A nanobody against ribosomal protein bS20

A surface rich in lysine and arginine poses a problem for recognition: its nonpolar patches lie among flexible, charged side chains, and a partner must cover the former while accommodating the latter. The target here is such a protein, bS20 of the small ribosomal subunit, from an unclassified Candidatus Omnitrophota bacterium. All structures and outcomes described are computed predictions, not experimental measurements.

Target sequence: MPNTRSAYRQLKKSRKRAQRNKAVRSELKTRIKKMKKLLAENKLQEAEEYFRIVEKRLMQAASKNIIHKNKASRHISRLHTLLNQARNPSTN

Starting nanobody: QVQLVESGGGLVQVGGSLRLSCVVSGSVSDILAMGWYRQAPGKRREMVADIGLGGRINYAGSVKGRFTISRDNAKKTSYLQMNNVKPEDTGVYYCRLFSDRFYWGQGTQVTVSS

Predicted complex (target, then binder):
Amino acid sequence: MPNTRSAYRQLKKSRKRAQRNKAVRSELKTRIKKMKKLLAENKLQEAEEYFRIVEKRLMQAASKNIIHKNKASRHISRLHTLLNQARNPSTN
Amino acid sequence: QVQLVESGGGLVQVGGSLRLSCVVSGSVSDILAMGWYRQAPGKRREMVADIGLGGRINYAGSVKGRFTISRDNAKKTSYLQMNNVKPEDTGVYYCRLFSDRFYWGQGTQVTVSS
Repeated sequence: MPNTRSAYRQLKKSRKRAQRNKAVRSELKTRIKKMKKLLAENKLQEAEEYFRIVEKRLMQAASKNIIHKNKASRHISRLHTLLNQARNPSTN
Repeated sequence: QVQLVESGGGLVQVGGSLRLSCVVSGSVSDILAMGWYRQAPGKRREMVADIGLGGRINYAGSVKGRFTISRDNAKKTSYLQMNNVKPEDTGVYYCRLFSDRFYWGQGTQVTVSS
């Protein structure tokens, strides 16, 4: 037999988790944008180091079901391809 | 869809000047950077000049003070002004565009003669 106080606490936890997850998704978007900015500025050493951070954060978010694992894999693959193309300008 | 066409290459005497142009055609999203690269026979393609987000410009040390990169947003065109050219500037010059991905032009030959 659930009580209204228990239901209220579950609703409040759900709202807080949803807000945290939204903040994580916003952080990931910002980190992807910074990665692209480093590539645009030809800061390859910084971009290579920062890619490891972005990759880790995407994988962590996927493991917590904040984003779908296929979405995380696609972002990682796309950023890695861009990094390789920036490091090896004679490849297309 | 997106094409980069370089022009302005040719034969130039040591100490002379040459101006390269790169015209962007097609629909491209946000342009984050435009740049010029070059490749001499038997060597890797190397960065020459880059103009990026906010107008920040980078030059290879070997061309600093001699080459100037600029762009004309209305014409979707990037320019590389090459002054006081040297024999080591000989090579194929490629325009590069960065937006959603990297795009390359076909290249234009620059030959510096004594």

Numbering runs sequentially along each chain, without an antibody scheme. Initially, the binder's CDR3 lays F98 against target K36, L39, A40 and L82, and F102 against L82, Q85 and A86. Binder A33 meets target A40, while framework Y37 and W104 meet target P89. Each round modifies the best design so far, called the incumbent.

The first round makes F98->L in CDR3, and this binder should bind less avidly than the incumbent. The ring lay against target K36, L39, A40 and L82, whereas the leucine variant cannot be placed reliably. Leucine is also nonpolar, but may cover too little of the patch.

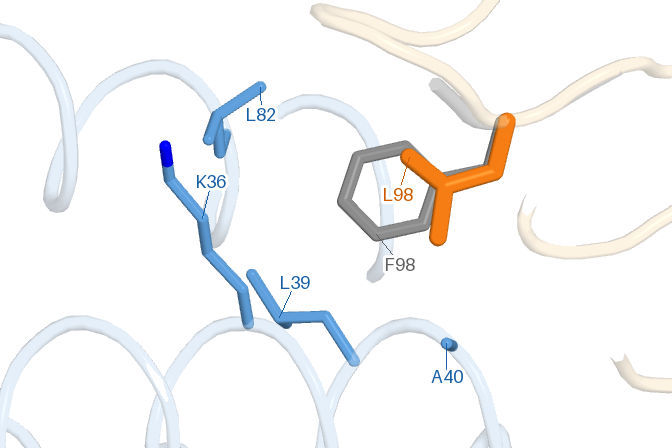
F98->L overlaid on the earlier pose near target K36, L39, A40 and L82, with the old side chain gray, the new orange and target residues blue. Throughout, dashed lines are the polar contacts of just the one model drawn; only those that persist from model to model count as bonds in the text.

With F102->Y, also in CDR3, predicted engagement intensifies. Tyrosine keeps the contacts with target L82, Q85 and A86. Elsewhere, binder D50 comes against target N42, and binder R44 loses its hydrogen bond to target N88. The added hydroxyl has no evident partner to explain the gain. Y102 is carried forward.

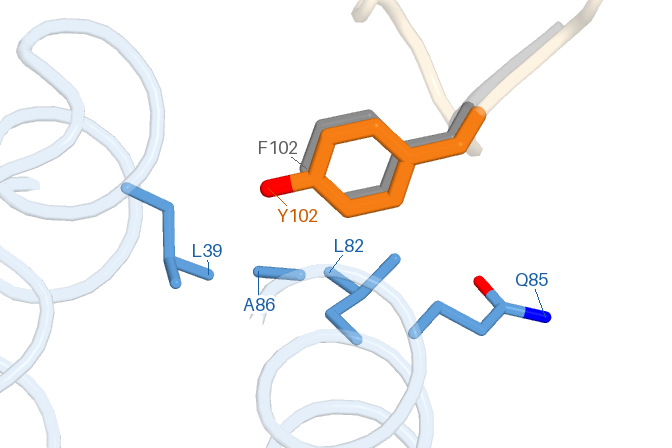
F102->Y beside target L39, L82, Q85 and A86.

The next round pairs L53->R with R56->K in CDR2, and the model suggests a far better binder. Neither residue at 53 holds a steady target contact. Lysine at 56 rests against target E41 and K43, as arginine did, but the close approach of like charges at K43 disappears. Reduced repulsion may help, although neither substitution can be credited alone. Both are kept.

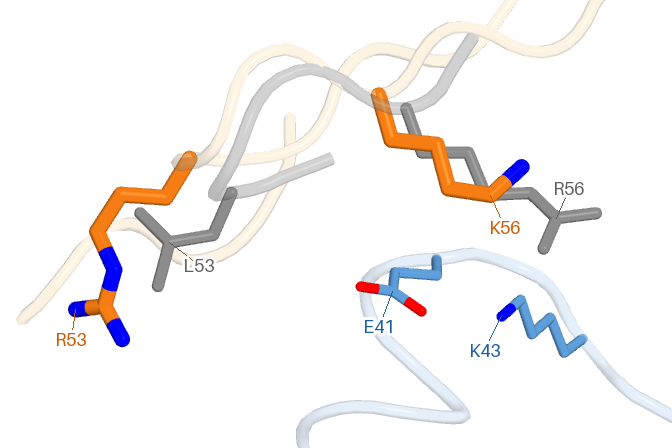
R56->K and L53->R with target E41 and K43.

F98->L returns on this new background, and the binder is expected to bind less avidly than the incumbent. Leucine still touches target L39 and A40 but loses L82. The ring's longer reach probably matters for spanning these residues.

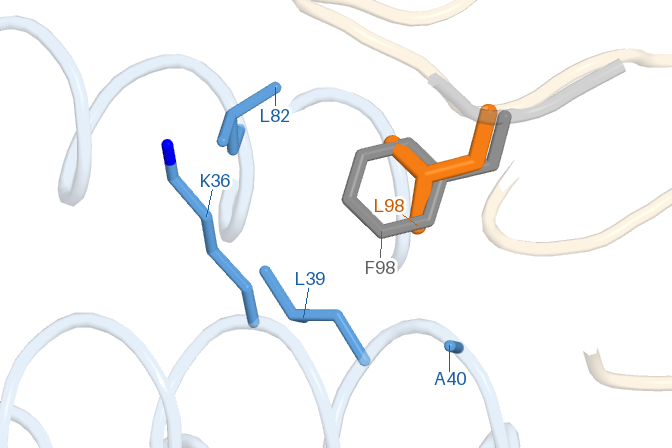
F98->L among target K36, L39, A40 and L82.

With K56->T and F98->Q together, engagement likely fades sharply. Lysine lay along target E41 and K43, and phenylalanine covered L39, A40 and L82; no dependable arrangement emerges for the variant. Threonine is short and uncharged, and glutamine brings an amide to a nonpolar patch, so either could be responsible.

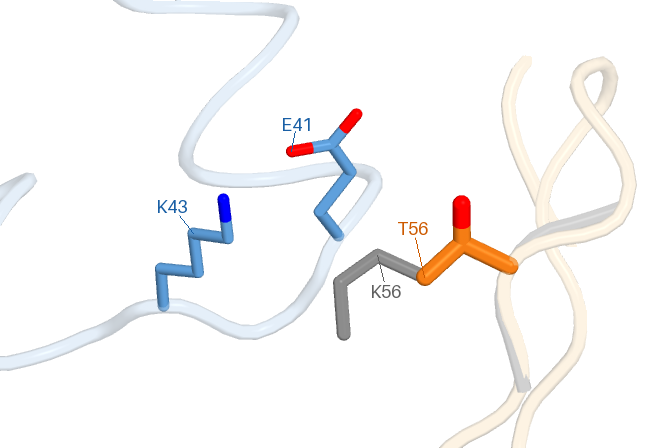
K56->T overlaid on the earlier pose near target E41 and K43.

The G52->S variant, changed in CDR2, looks in prediction like a better binder than the incumbent. Glycine only grazes target A40, while serine settles against it. A small side chain plausibly fills a gap beside the alanine methyl group. S52 joins the incumbent.

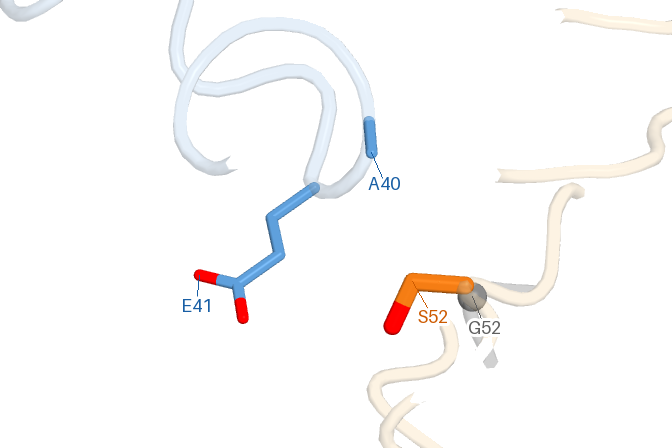
G52->S next to target A40 and E41.

A binder with L32->T in CDR1 and S52->Y should bind far less avidly. Leucine brushed target K36 and A40, and serine sat against A40, but the variant's position is uncertain. Tyrosine may be too large for that space, though the threonine could also contribute.

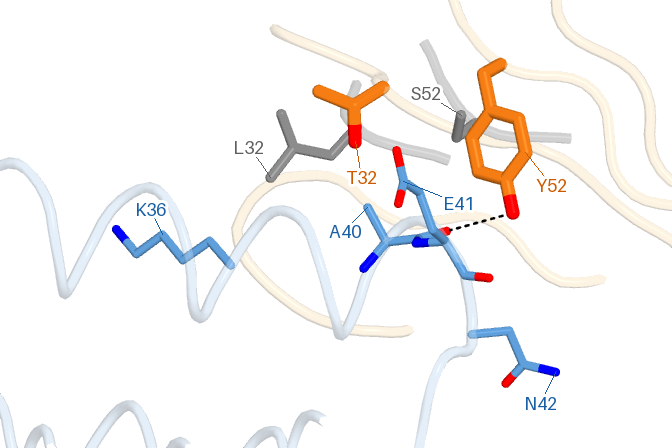
S52->Y and L32->T with target K36, A40, E41 and N42.

With R96->A in CDR3, modelled engagement falls steeply. Arginine makes only glancing contact with target N42 and A86, yet without it the complex has no well-defined geometry. Such light contacts hardly explain the loss; the arginine may support the binder's own loop structure.

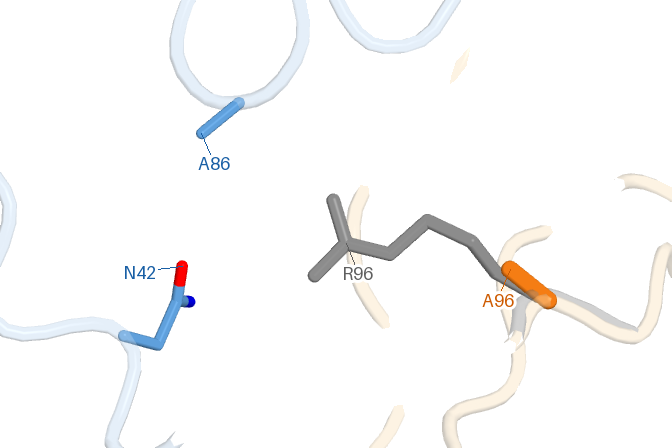
R96->A overlaid on the earlier pose near target N42 and A86.

The G54->S variant in CDR2 is predicted to be neither better nor worse than the incumbent. Glycine has no lasting target contact, and serine adds a hydrogen bond to target E41. That bond may merely replace one to water, bringing little net gain. G54 stays.

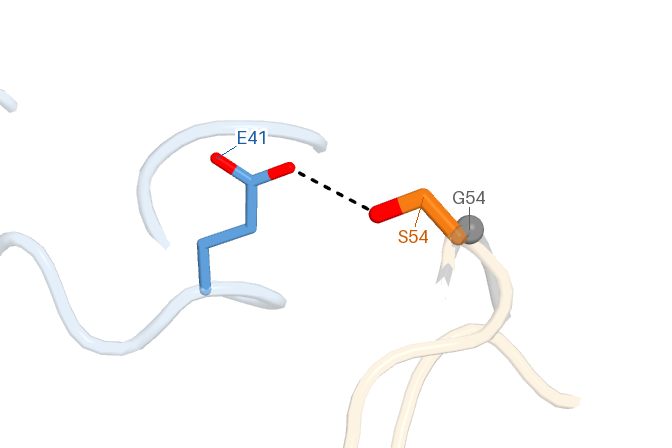
G54->S beside target E41.

Combining L32->R with F98->G gives a binder that should bind far less avidly. The light touch of L32 on target K36 and A40 and the ring's cover of L39, A40 and L82 give way to an unresolved placement. Glycine removes the ring entirely, and arginine could bring positive charge near K36; their effects cannot be separated.

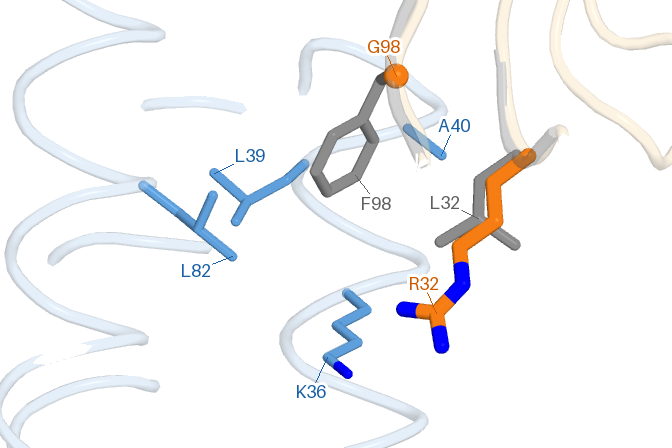
F98->G and L32->R overlaid on the earlier pose near target K36, L39, A40 and L82.

With D50->N and S52->L in CDR2, engagement likely fades. Aspartate hydrogen-bonds to target N42, whereas asparagine bonds to the backbone of A40. Leucine touches E41 as well as A40. Meanwhile binder K56 leaves E41 and nears the like charge of target K43, and binder N58 loses its hydrogen bond to the E41 backbone. Together, the substitutions appear to upset a polar network.

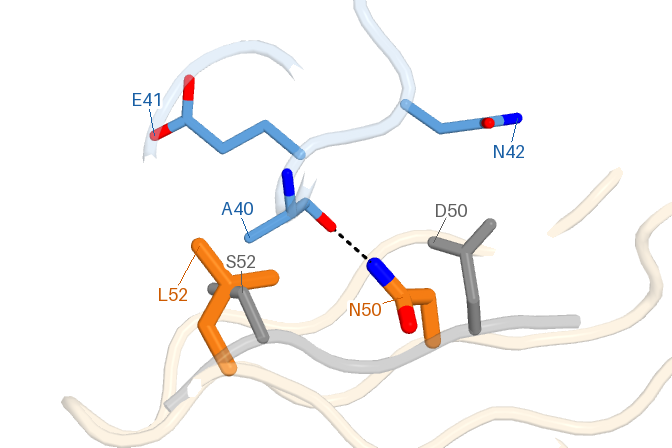
S52->L and D50->N with target A40, E41 and N42.

The variant with L32->S and F98->R looks, by computation, like a far worse binder. It has no trustworthy fit to replace the leucine's marginal contacts and the ring's hold on target L39, A40 and L82. Burying a charged group there would probably be costly, although the serine's share is unknown.

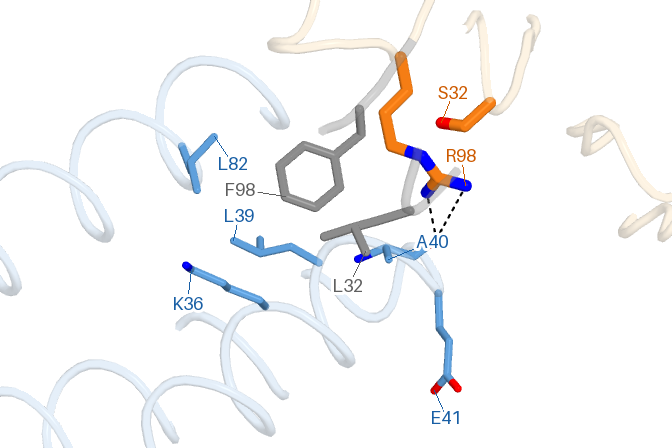
F98->R and L32->S with target K36, L39, A40, E41 and L82.

The binder with the reversion Y102->F should bind about as avidly as the incumbent. Both rings lie against target L82, Q85 and A86. The earlier advantage of tyrosine does not reappear on this background, suggesting that the ring matters more than its hydroxyl. Y102 is retained.

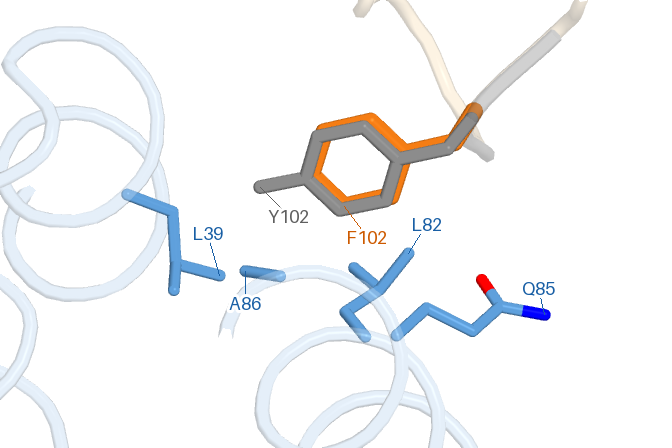
Y102->F beside target L39, L82, Q85 and A86.

With F98->V alone, predicted engagement drops heavily. Where phenylalanine joined target L39, A40 and L82, valine yields no credible docking. Like leucine, it indicates that nonpolar character is insufficient without size or flatness.

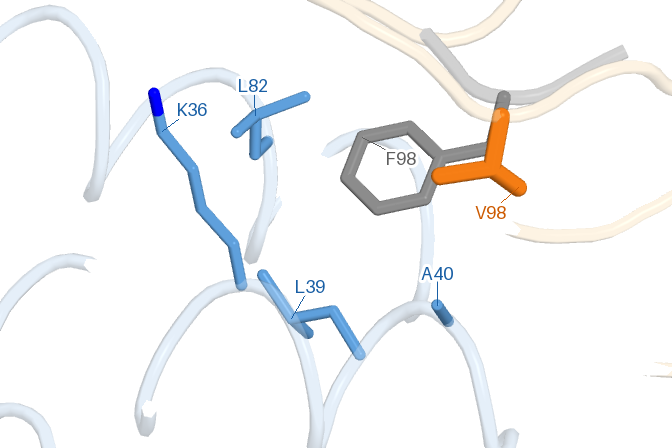
F98->V among target K36, L39, A40 and L82.

The Y102->V variant is modelled as a far worse binder than the incumbent. The tyrosine rested on target L82, Q85 and A86, and its replacement leaves the binding geometry in doubt. A short, branched side chain presumably cannot cover this stretch of helix as either ring does.

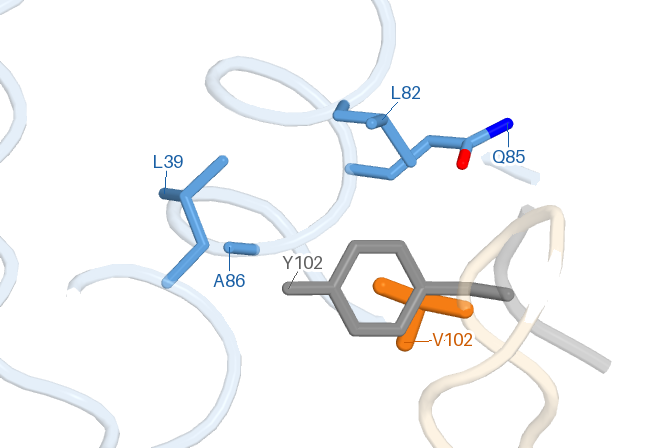
Y102->V beside target L39, L82, Q85 and A86.

A binder carrying S52->R and Y102->L should bind far less avidly. Serine met target A40 and tyrosine met L82, Q85 and A86, but the variant finds no convincing orientation. Crowding at 52 and loss of the ring are both plausible causes.

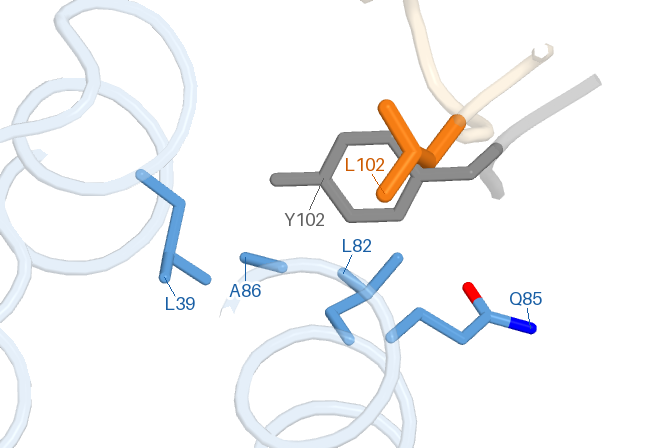
Y102->L beside target L39, L82, Q85 and A86.

With R96->S, engagement likely weakens greatly. Serine loses the arginine's faint contacts with target N42 and A86, while binder R45 gains contact with target P89 and binder K56 with target K43. These shifts do not explain the size of the loss, but the result agrees with alanine: a small residue seems unable to stand in for arginine.

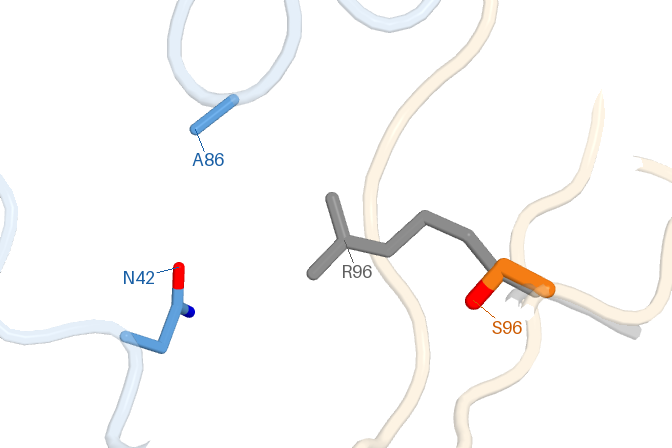
R96->S near target N42 and A86.

The best design overall carries G52->S, L53->R, R56->K and F102->Y. It is predicted to bind far better than the starting nanobody, through a confidently modelled interface.

Final nanobody: QVQLVESGGGLVQVGGSLRLSCVVSGSVSDILAMGWYRQAPGKRREMVADISRGGKINYAGSVKGRFTISRDNAKKTSYLQMNNVKPEDTGVYYCRLFSDRYYWGQGTQVTVSS

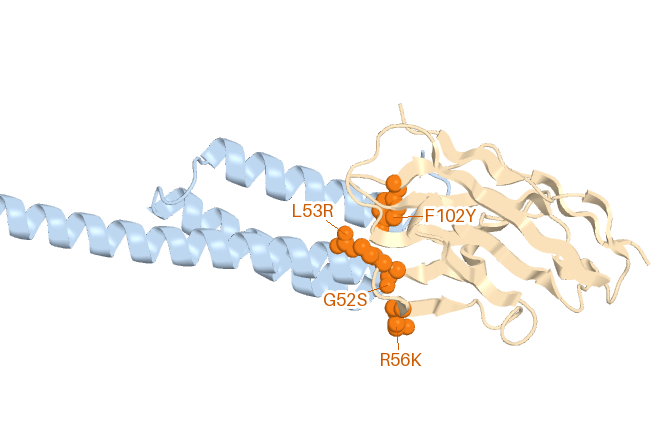
The final complex, with the target pale blue, the binder pale orange and side chains that differ from the start as orange spheres.

Against this target, the predictions favor two aromatic side chains in CDR3: phenylalanine at 98 over target L39, A40 and L82, and tyrosine or phenylalanine at 102 over L82, Q85 and A86. They also favor keeping R96, despite its scant contacts. Binder A33 on target A40, and Y37 and W104 on target P89, complete the nonpolar surface, though none is varied here.

In CDR2, the favored arrangement has a small serine at 52 against target A40, D50 hydrogen-bonded to N42, N58 bonded to the backbone of E41, and lysine at 56 alongside E41, supported only in combination with R53. The predictions argue against smaller aliphatic replacements for either ring and small residues at 96. Less certainly, because the evidence comes from paired substitutions, they discourage bulk at 52, polar or charged groups at 98, and positive charge pressed close to target K43.